# Minibinder design against UmuD

Target, the SOS mutagenesis protein UmuD from Komagataeibacter: MSGAYAGDRTTGFASPASDSTEGPIDLSEALDLHRPNRYPVRVVGDALAARGILHGDILIVDTAARPQSGCVVVARWQDQTIVCEITRQRGAWWLRSGKGQDAQMHPLDPAHDSEVWAVVAALVRMKI

Starting binder, a 64-residue minibinder: GIVVRVPQGTPPFEAMALVRRFARERGLEIEPVLEVDEETRRAEPIVYYRDGGELRPLTILYEN

Co-folded model of the target and the binder:
């Protein structure tokens, strides 16, 4: 599709990363998959459905991203890997696991044997 | 089965990246997944490979 920017977008020149900001959609570029820290993984199970992540979805996880409050993260806690939200409360970071009234809060710090391994940066759903 | 050896202490998603490189070099079809338990929220990063028509879990062995 040639959109409203017939002049300045990708015009057939082979300029690697920077020329695709306004050109045709390149999913590898849009999902930043050239970075060594970004990994597509498929979700199995419905544990994350309340957060809008469904069985069969593809997550792009980023092991170098700095988490922000409200992000979904993959974290180590008590020698386990968990998928949870991260939140900032009163100057401290917390891992929030669970739904609604049953949510559990775990401190994010080295003294509690917890750390973020990756941030979920994007979601791809092939079938709606 | 297929075993991929990685250095002890390799973080899980970095280990998955090493497996992806291993598979690419050999033409092995793989599917990385994140299995999440609904009750515990525990997640297991697993790489499956295709053997004939079936997906089988690939073993990641951590070694010094």
């Amino acid at each position: 599709m040639s959109g409203a920017y017939a002049g300045d977008r990708t015009t057939g020149f082979a300029s690697p990363a920077s020329d695709s900001t306004e050109g045709p959609i390149d999913l590898s570029e849009a999902l930043d998959l050239h970075r060594p820290n970004r990994y597509p993984v498929r979700v199995v199970g419905d544990a994350l459905a309340a957060r809008g992540i469904l069985h069969g979805d593809i997550l792009i996880v980023d092991t170098a991203a700095r988490p922000q409050s409200g992000c979904v993260v993959v974290a180590r806690w008590q020698d386990q890997t968990i998928v949870c939200e991260i939140t900032r409360q009163r100057g401290a970071w917390w891992l929030r696991s669970g739904k609604g009234q049953d949510a559990q809060m775990h401190p994010l710090d080295p003294a509690h044997d917890s750390e973020v391994w990756a941030v979920v940066a994007a979601l791809v759903r092939m079938k709606i | 089965g297929i075993v991929v050896r990685v250095p002890q202490g390799t973080p899980p998603f970095e280990a998955m990246a090493l497996v992806r490189r291993f598979a690419r070099e050999r033409g092995l079809e793989i599917e990385p997944v994140l299995e999440v338990d609904e009750e515990t929220r525990r997640a297991e990063p697993i790489v499956y490979y295709r053997d004939g028509g079936e997906l089988r879990p690939l073993t990641i062995l951590y070694e010094n």

The site consisted mainly of target strands and their adjoining loops. In the starting model, the binder's first helix lay against a hydrophobic patch that included target Tyr39, Val61, Val74 and Trp117. Its second strand paired with the target backbone at Arg42 and Val44, the following loop touched target Ala47, and its third strand ran beside target Gln80 to Val83.

All structures and binding outcomes here are computational estimates, and none was measured.

## The strand edge and the helix patch

The first candidate, P32I, was predicted to improve binding greatly. Proline in the binder's second strand had offered only a backbone hydrogen bond to target Arg42. Isoleucine kept that bond and added contacts with target Tyr39 and Val41, probably burying more nonpolar surface. Among other adjustments, binder Pro11 reached target Trp117, while binder Val36 lost its backbone bond to target Val44. This became the current lead.

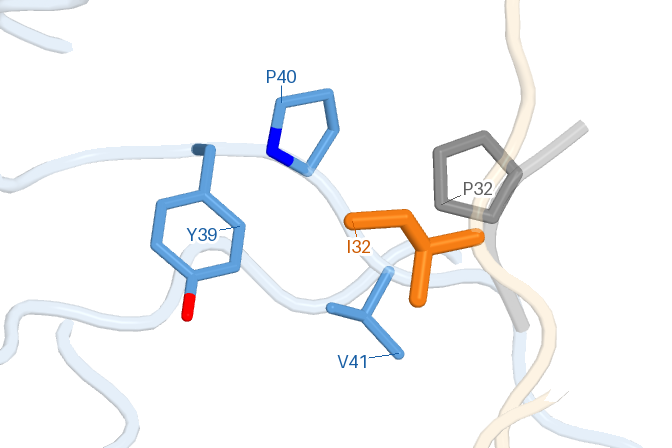
P32I beside target Tyr39, Pro40 and Val41, with the old side chain gray, the new one orange and target residues blue. In every panel, a dashed line is a polar contact in that particular model; only those that persist from model to model count as bonds in the text.

P12I underperformed the current lead in silico. Proline at the start of the binder helix had rested on target Trp117, whereas isoleucine only grazed target Thr81. Binder Pro11 also left the tryptophan, suggesting that the compact ring at position 12 helped seat this end of the helix.

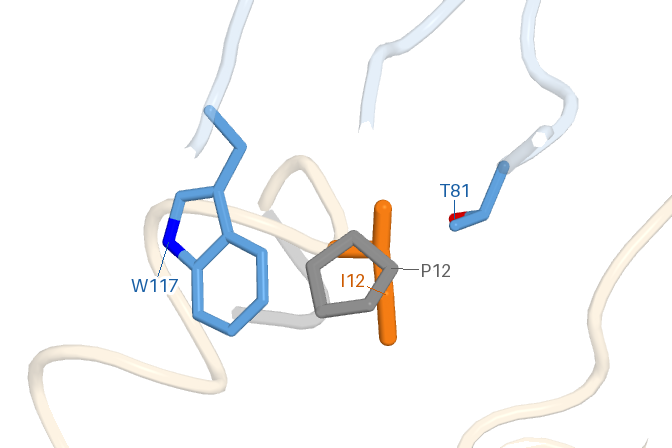
P12I with target Thr81 and Trp117.

With F13A, the binder was far less likely to bind, by the model. The phenylalanine had nestled against target Tyr39, Val61 and Val74, but alanine merely brushed target Thr63 and Trp117. Binder Pro11 and Pro12 both lost contact with that tryptophan too. A methyl group was presumably too small to fill the patch.

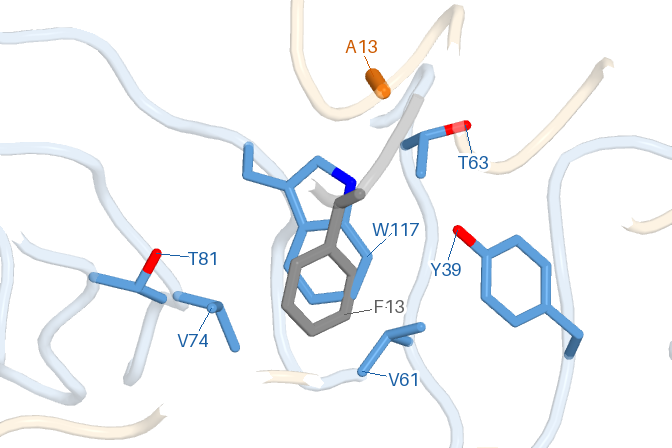
F13A among target Tyr39, Val61, Thr63, Val74 and Trp117.

P12Y was computed to be strongly unfavorable. Tyrosine still touched target Trp117, but binder Pro11 no longer did, and binder Phe13 lost target Val74. As with isoleucine, replacing this proline appeared to unsettle its neighbors, and new hydrogen bonds from binder Arg20 to the target backbone did not compensate.

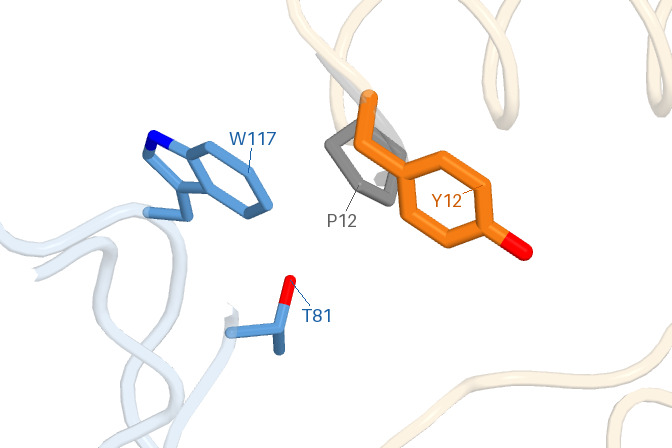
P12Y with target Thr81 and Trp117.

L34D was predicted to impair binding severely. Leucine had lain against target Val41 while its backbone paired with target Arg42 and Val44. The aspartate variant could not be placed reliably, so its contacts were unknown. The cost of burying a charge on a nonpolar surface was a plausible cause.

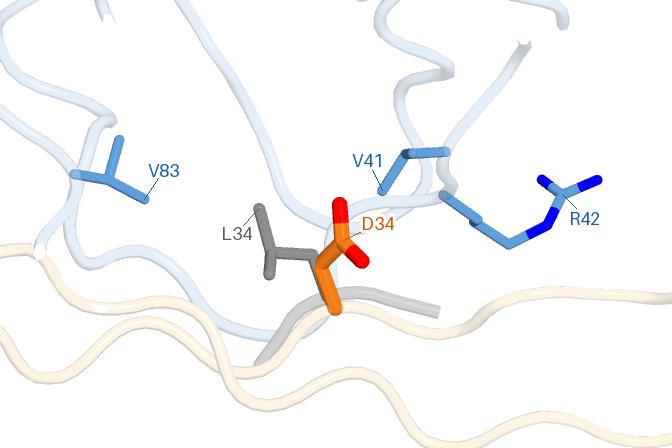
L34D laid onto the earlier design's pose, near target Val41, Arg42 and Val83.

P11N outperformed the current lead in silico. Both proline and asparagine, in the binder loop just before the helix, touched target Trp117, so the contacts did not explain the gain. Asparagine often caps the start of a helix, though that role was not established here. The change was carried forward with P32I.

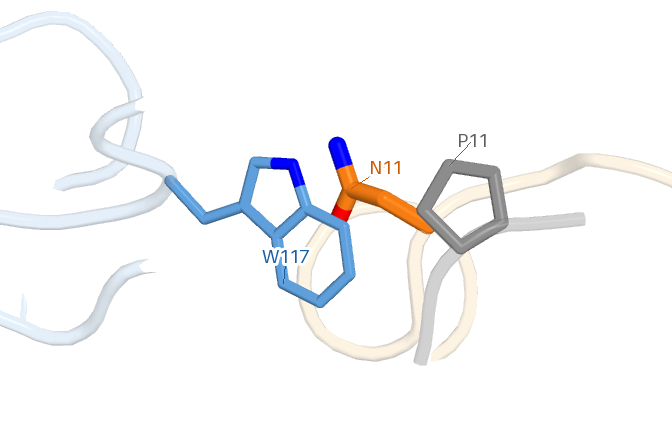
P11N next to target Trp117.

L34R made binding much less likely, by the model. Where leucine had contacted target Val41 from within the paired strand, arginine left the binder without a dependable placement. Charges of both signs had now fared badly, pointing to a need for nonpolar character here.

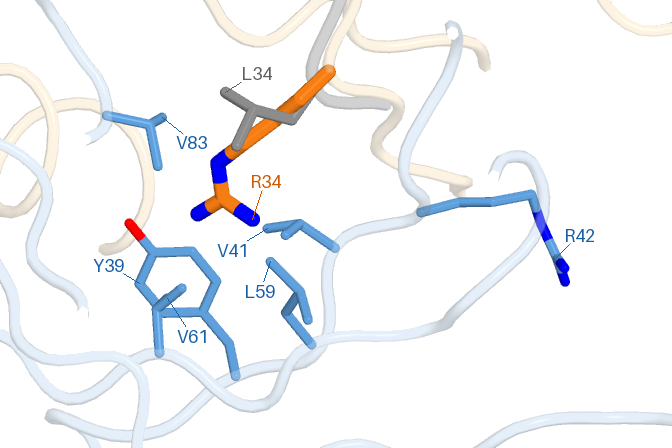
L34R laid onto the earlier design's pose, among target Tyr39, Val41, Arg42, Leu59, Val61 and Val83.

R20I, farther along the binder helix, was computed to be unfavorable. Arginine and isoleucine both leaned on target Tyr39, leaving no clear explanation in the contacts. A long, flexible side chain with a polar tip may have suited the rim of the patch better.

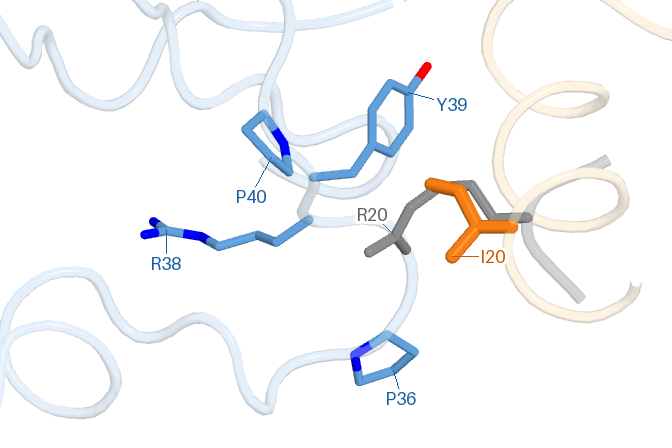
R20I with target Pro36, Arg38, Tyr39 and Pro40.

## The loop and the neighboring core

A large improvement in binding was predicted for E38S. Glutamate in this binder loop had simply touched target Ala47. Serine made a backbone-to-backbone bond with target Val44, formed further hydrogen bonds to the backbone of target Val44, Gly45 and Ala47, and sat against Ala47 and Leu48. Its small hydroxyl side chain apparently fitted where a long, charged one could not.

The binder also shifted. Its Phe13 gained target Val41, Val61 and Thr63 but gave up a hydrogen bond to Tyr39. Binder Glu31 lost its salt bridge to target Arg42, and binder Ile32 left target Tyr39. The gain could therefore have reflected the new pose as well as the local bonds. E38S joined the current lead.

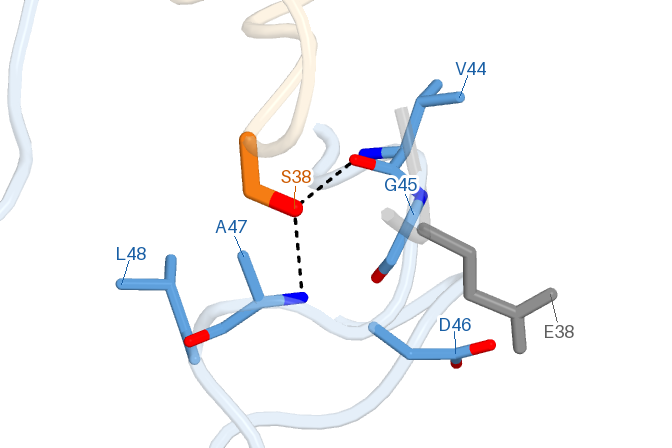
E38S at target Val44 to Leu48, with the old binder laid onto the new pose.

L34F underperformed this new lead in silico. In the shifted pose, leucine paired with the backbone of target Pro40 and Arg42 and touched Val41. Phenylalanine retained all of this and also reached target Thr81. The extra contact brought no benefit, perhaps because the rigid ring fitted the space less well.

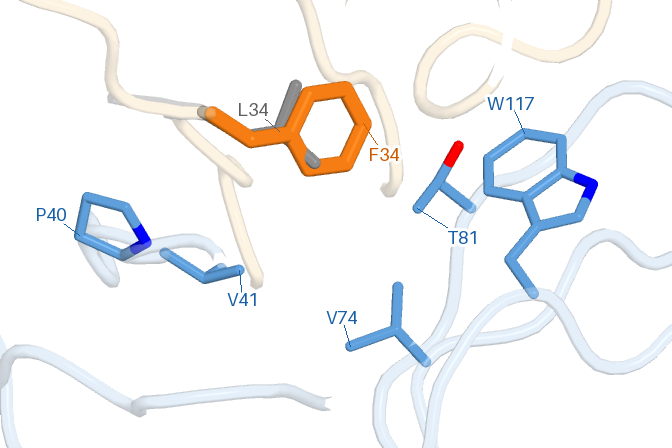
L34F among target Pro40, Val41, Val74, Thr81 and Trp117.

By the model, F13W left the binder far less likely to bind. Tryptophan occupied much of the same patch, gaining target Thr81 and a hydrogen bond to Tyr39 while losing Thr63 and Ala118. The pose moved, however, and binder Val33 came away from target Pro40, Val41 and Arg42. Together with the alanine result, this suggested a pocket sized for phenylalanine.

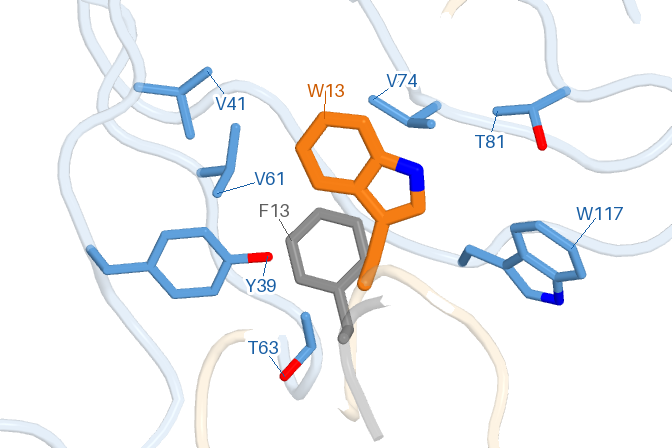
F13W among target Tyr39, Val41, Val61, Thr63, Val74, Thr81 and Trp117.

E35D was computed to be highly unfavorable. Both acids, in the binder's second strand, formed a salt bridge with target Arg42 and touched target Val44, so the contacts did not account for the drop. The shorter aspartate may have made the same interactions with poorer geometry.

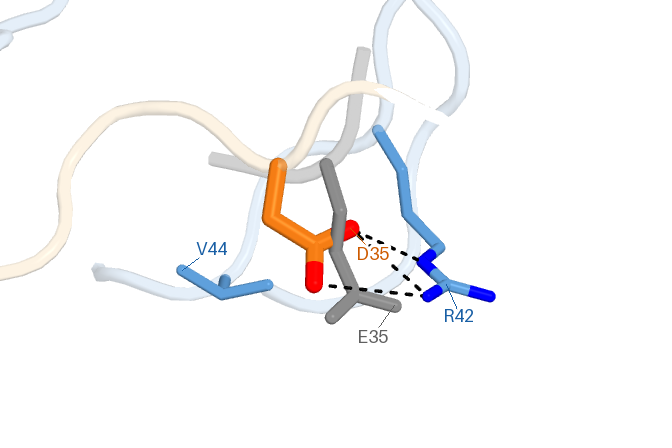
E35D beside target Arg42 and Val44.

## The paired strands and their connecting loop

R41A left predicted binding essentially unchanged. Arginine in the binder's third strand had hydrogen-bonded to target Gln80 and lain along Gln80 and Ile82. Alanine kept only the packing against target Gln80 and the backbone bond to target Thr81, implying that the long side chain added little overall. The change was not kept.

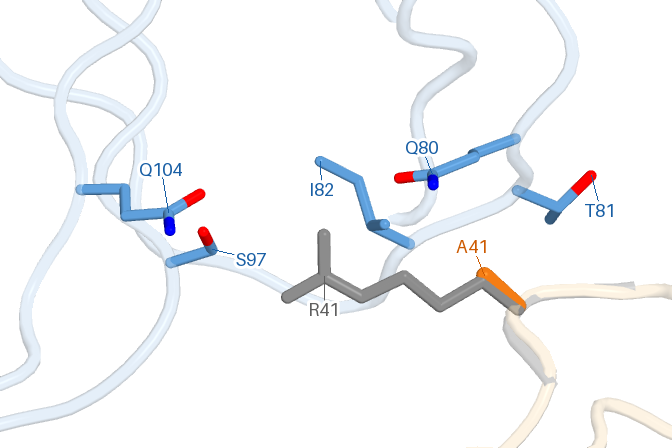
R41A with target Gln80, Thr81, Ile82, Ser97 and Gln104.

S38D was predicted to impair binding sharply. Aspartate bonded to the backbone of target Asp46 and Ala47, but lost serine's bonds to target Val44 and Gly45 and its snug fit against Ala47 and Leu48. Like the original glutamate, it brought extra bulk and negative charge near target Asp46, either of which could have hurt.

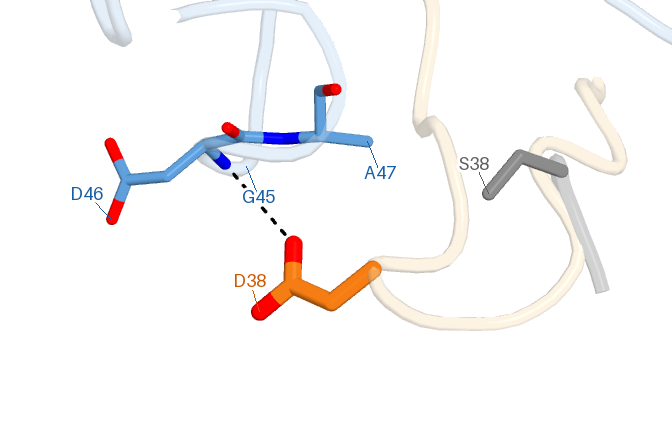
S38D at target Gly45, Asp46 and Ala47, with the old binder laid onto the new pose.

In silico, R41I underperformed by a wide margin. Isoleucine preserved the contacts with target Gln80 and Ile82 and the backbone bond to Thr81, but lacked arginine's hydrogen bond to Gln80. Alanine had lost that bond harmlessly, so branching close to the backbone was a likelier culprit. Binder Phe13 also lost target Val41, hinting at a wider disturbance.

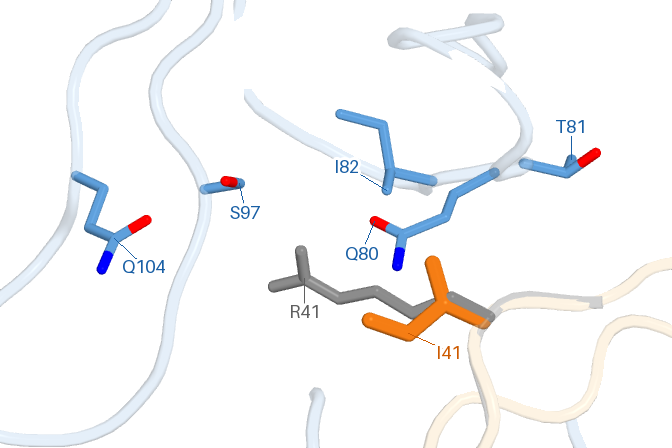
R41I with target Gln80, Thr81, Ile82, Ser97 and Gln104.

E39V was computed to be roughly neutral. Glutamate in the binder loop had hydrogen-bonded to the backbone of target Asp46, while valine only skimmed target Val44 to Ala47. That bond seemed dispensable, and the current lead stayed as it was.

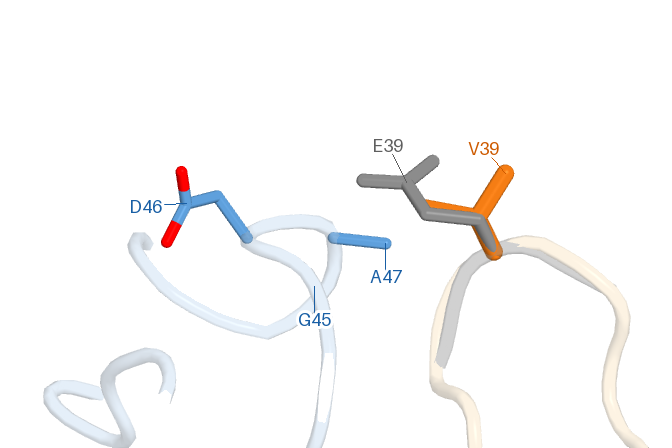
E39V near target Gly45, Asp46 and Ala47.

The L34A candidate was less likely to bind, by the model. Alanine maintained the backbone pairing with target Pro40 and Arg42 but no longer reached Val41, and binder Phe13 lost target Ala118. A small nonpolar residue thus appeared to preserve the pairing while leaving leucine's space underfilled.

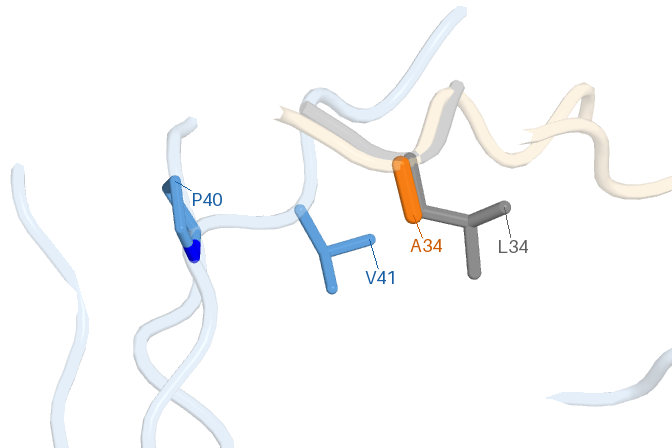
L34A beside target Pro40 and Val41.

## The whole interface

The best design combined P32I, P11N and E38S, and was far more likely to bind than the starting binder, by the model. Its interface was predicted with confidence.

Final sequence: GIVVRVPQGTNPFEAMALVRRFARERGLEIEIVLEVDSETRRAEPIVYYRDGGELRPLTILYEN

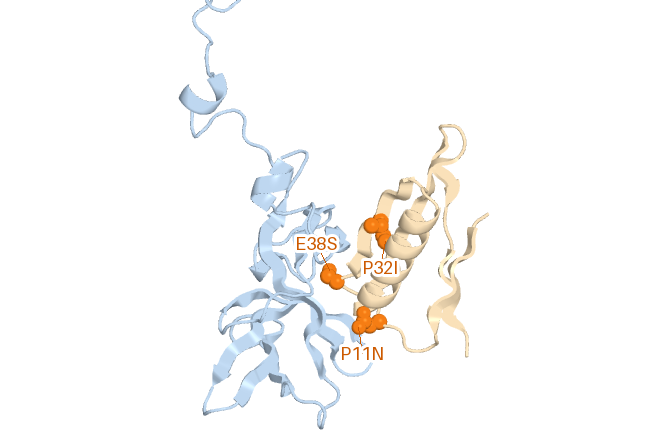
The final complex, with the target pale blue, the binder pale orange and the side chains changed by P11N, P32I and E38S as orange spheres.

The predictions favored a binder that paired with the target backbone from Pro40 to Val44 and supplied nonpolar side chains of a closely matched size. Binder Phe13 filled the patch around target Tyr39, Val61 and Val74, and binder Leu34 covered target Val41. Serine was preferred at binder position 38 to hydrogen-bond into the target loop, and glutamate at 35 to meet target Arg42. Binder Asn11 and Pro12 suited target Trp117, and binder Arg20 suited the rim by target Tyr39. Isoleucine at binder position 32 helped when introduced, although it was no longer among the final contacts.

Binder positions 39 and 41 were more forgiving, tolerating valine and alanine respectively. The predictions argued against charge at binder position 34, smaller or bulkier residues at 13 and 34, acids at 38, a shorter acid at 35, isoleucine at 20 or 41, and large replacements for Pro12.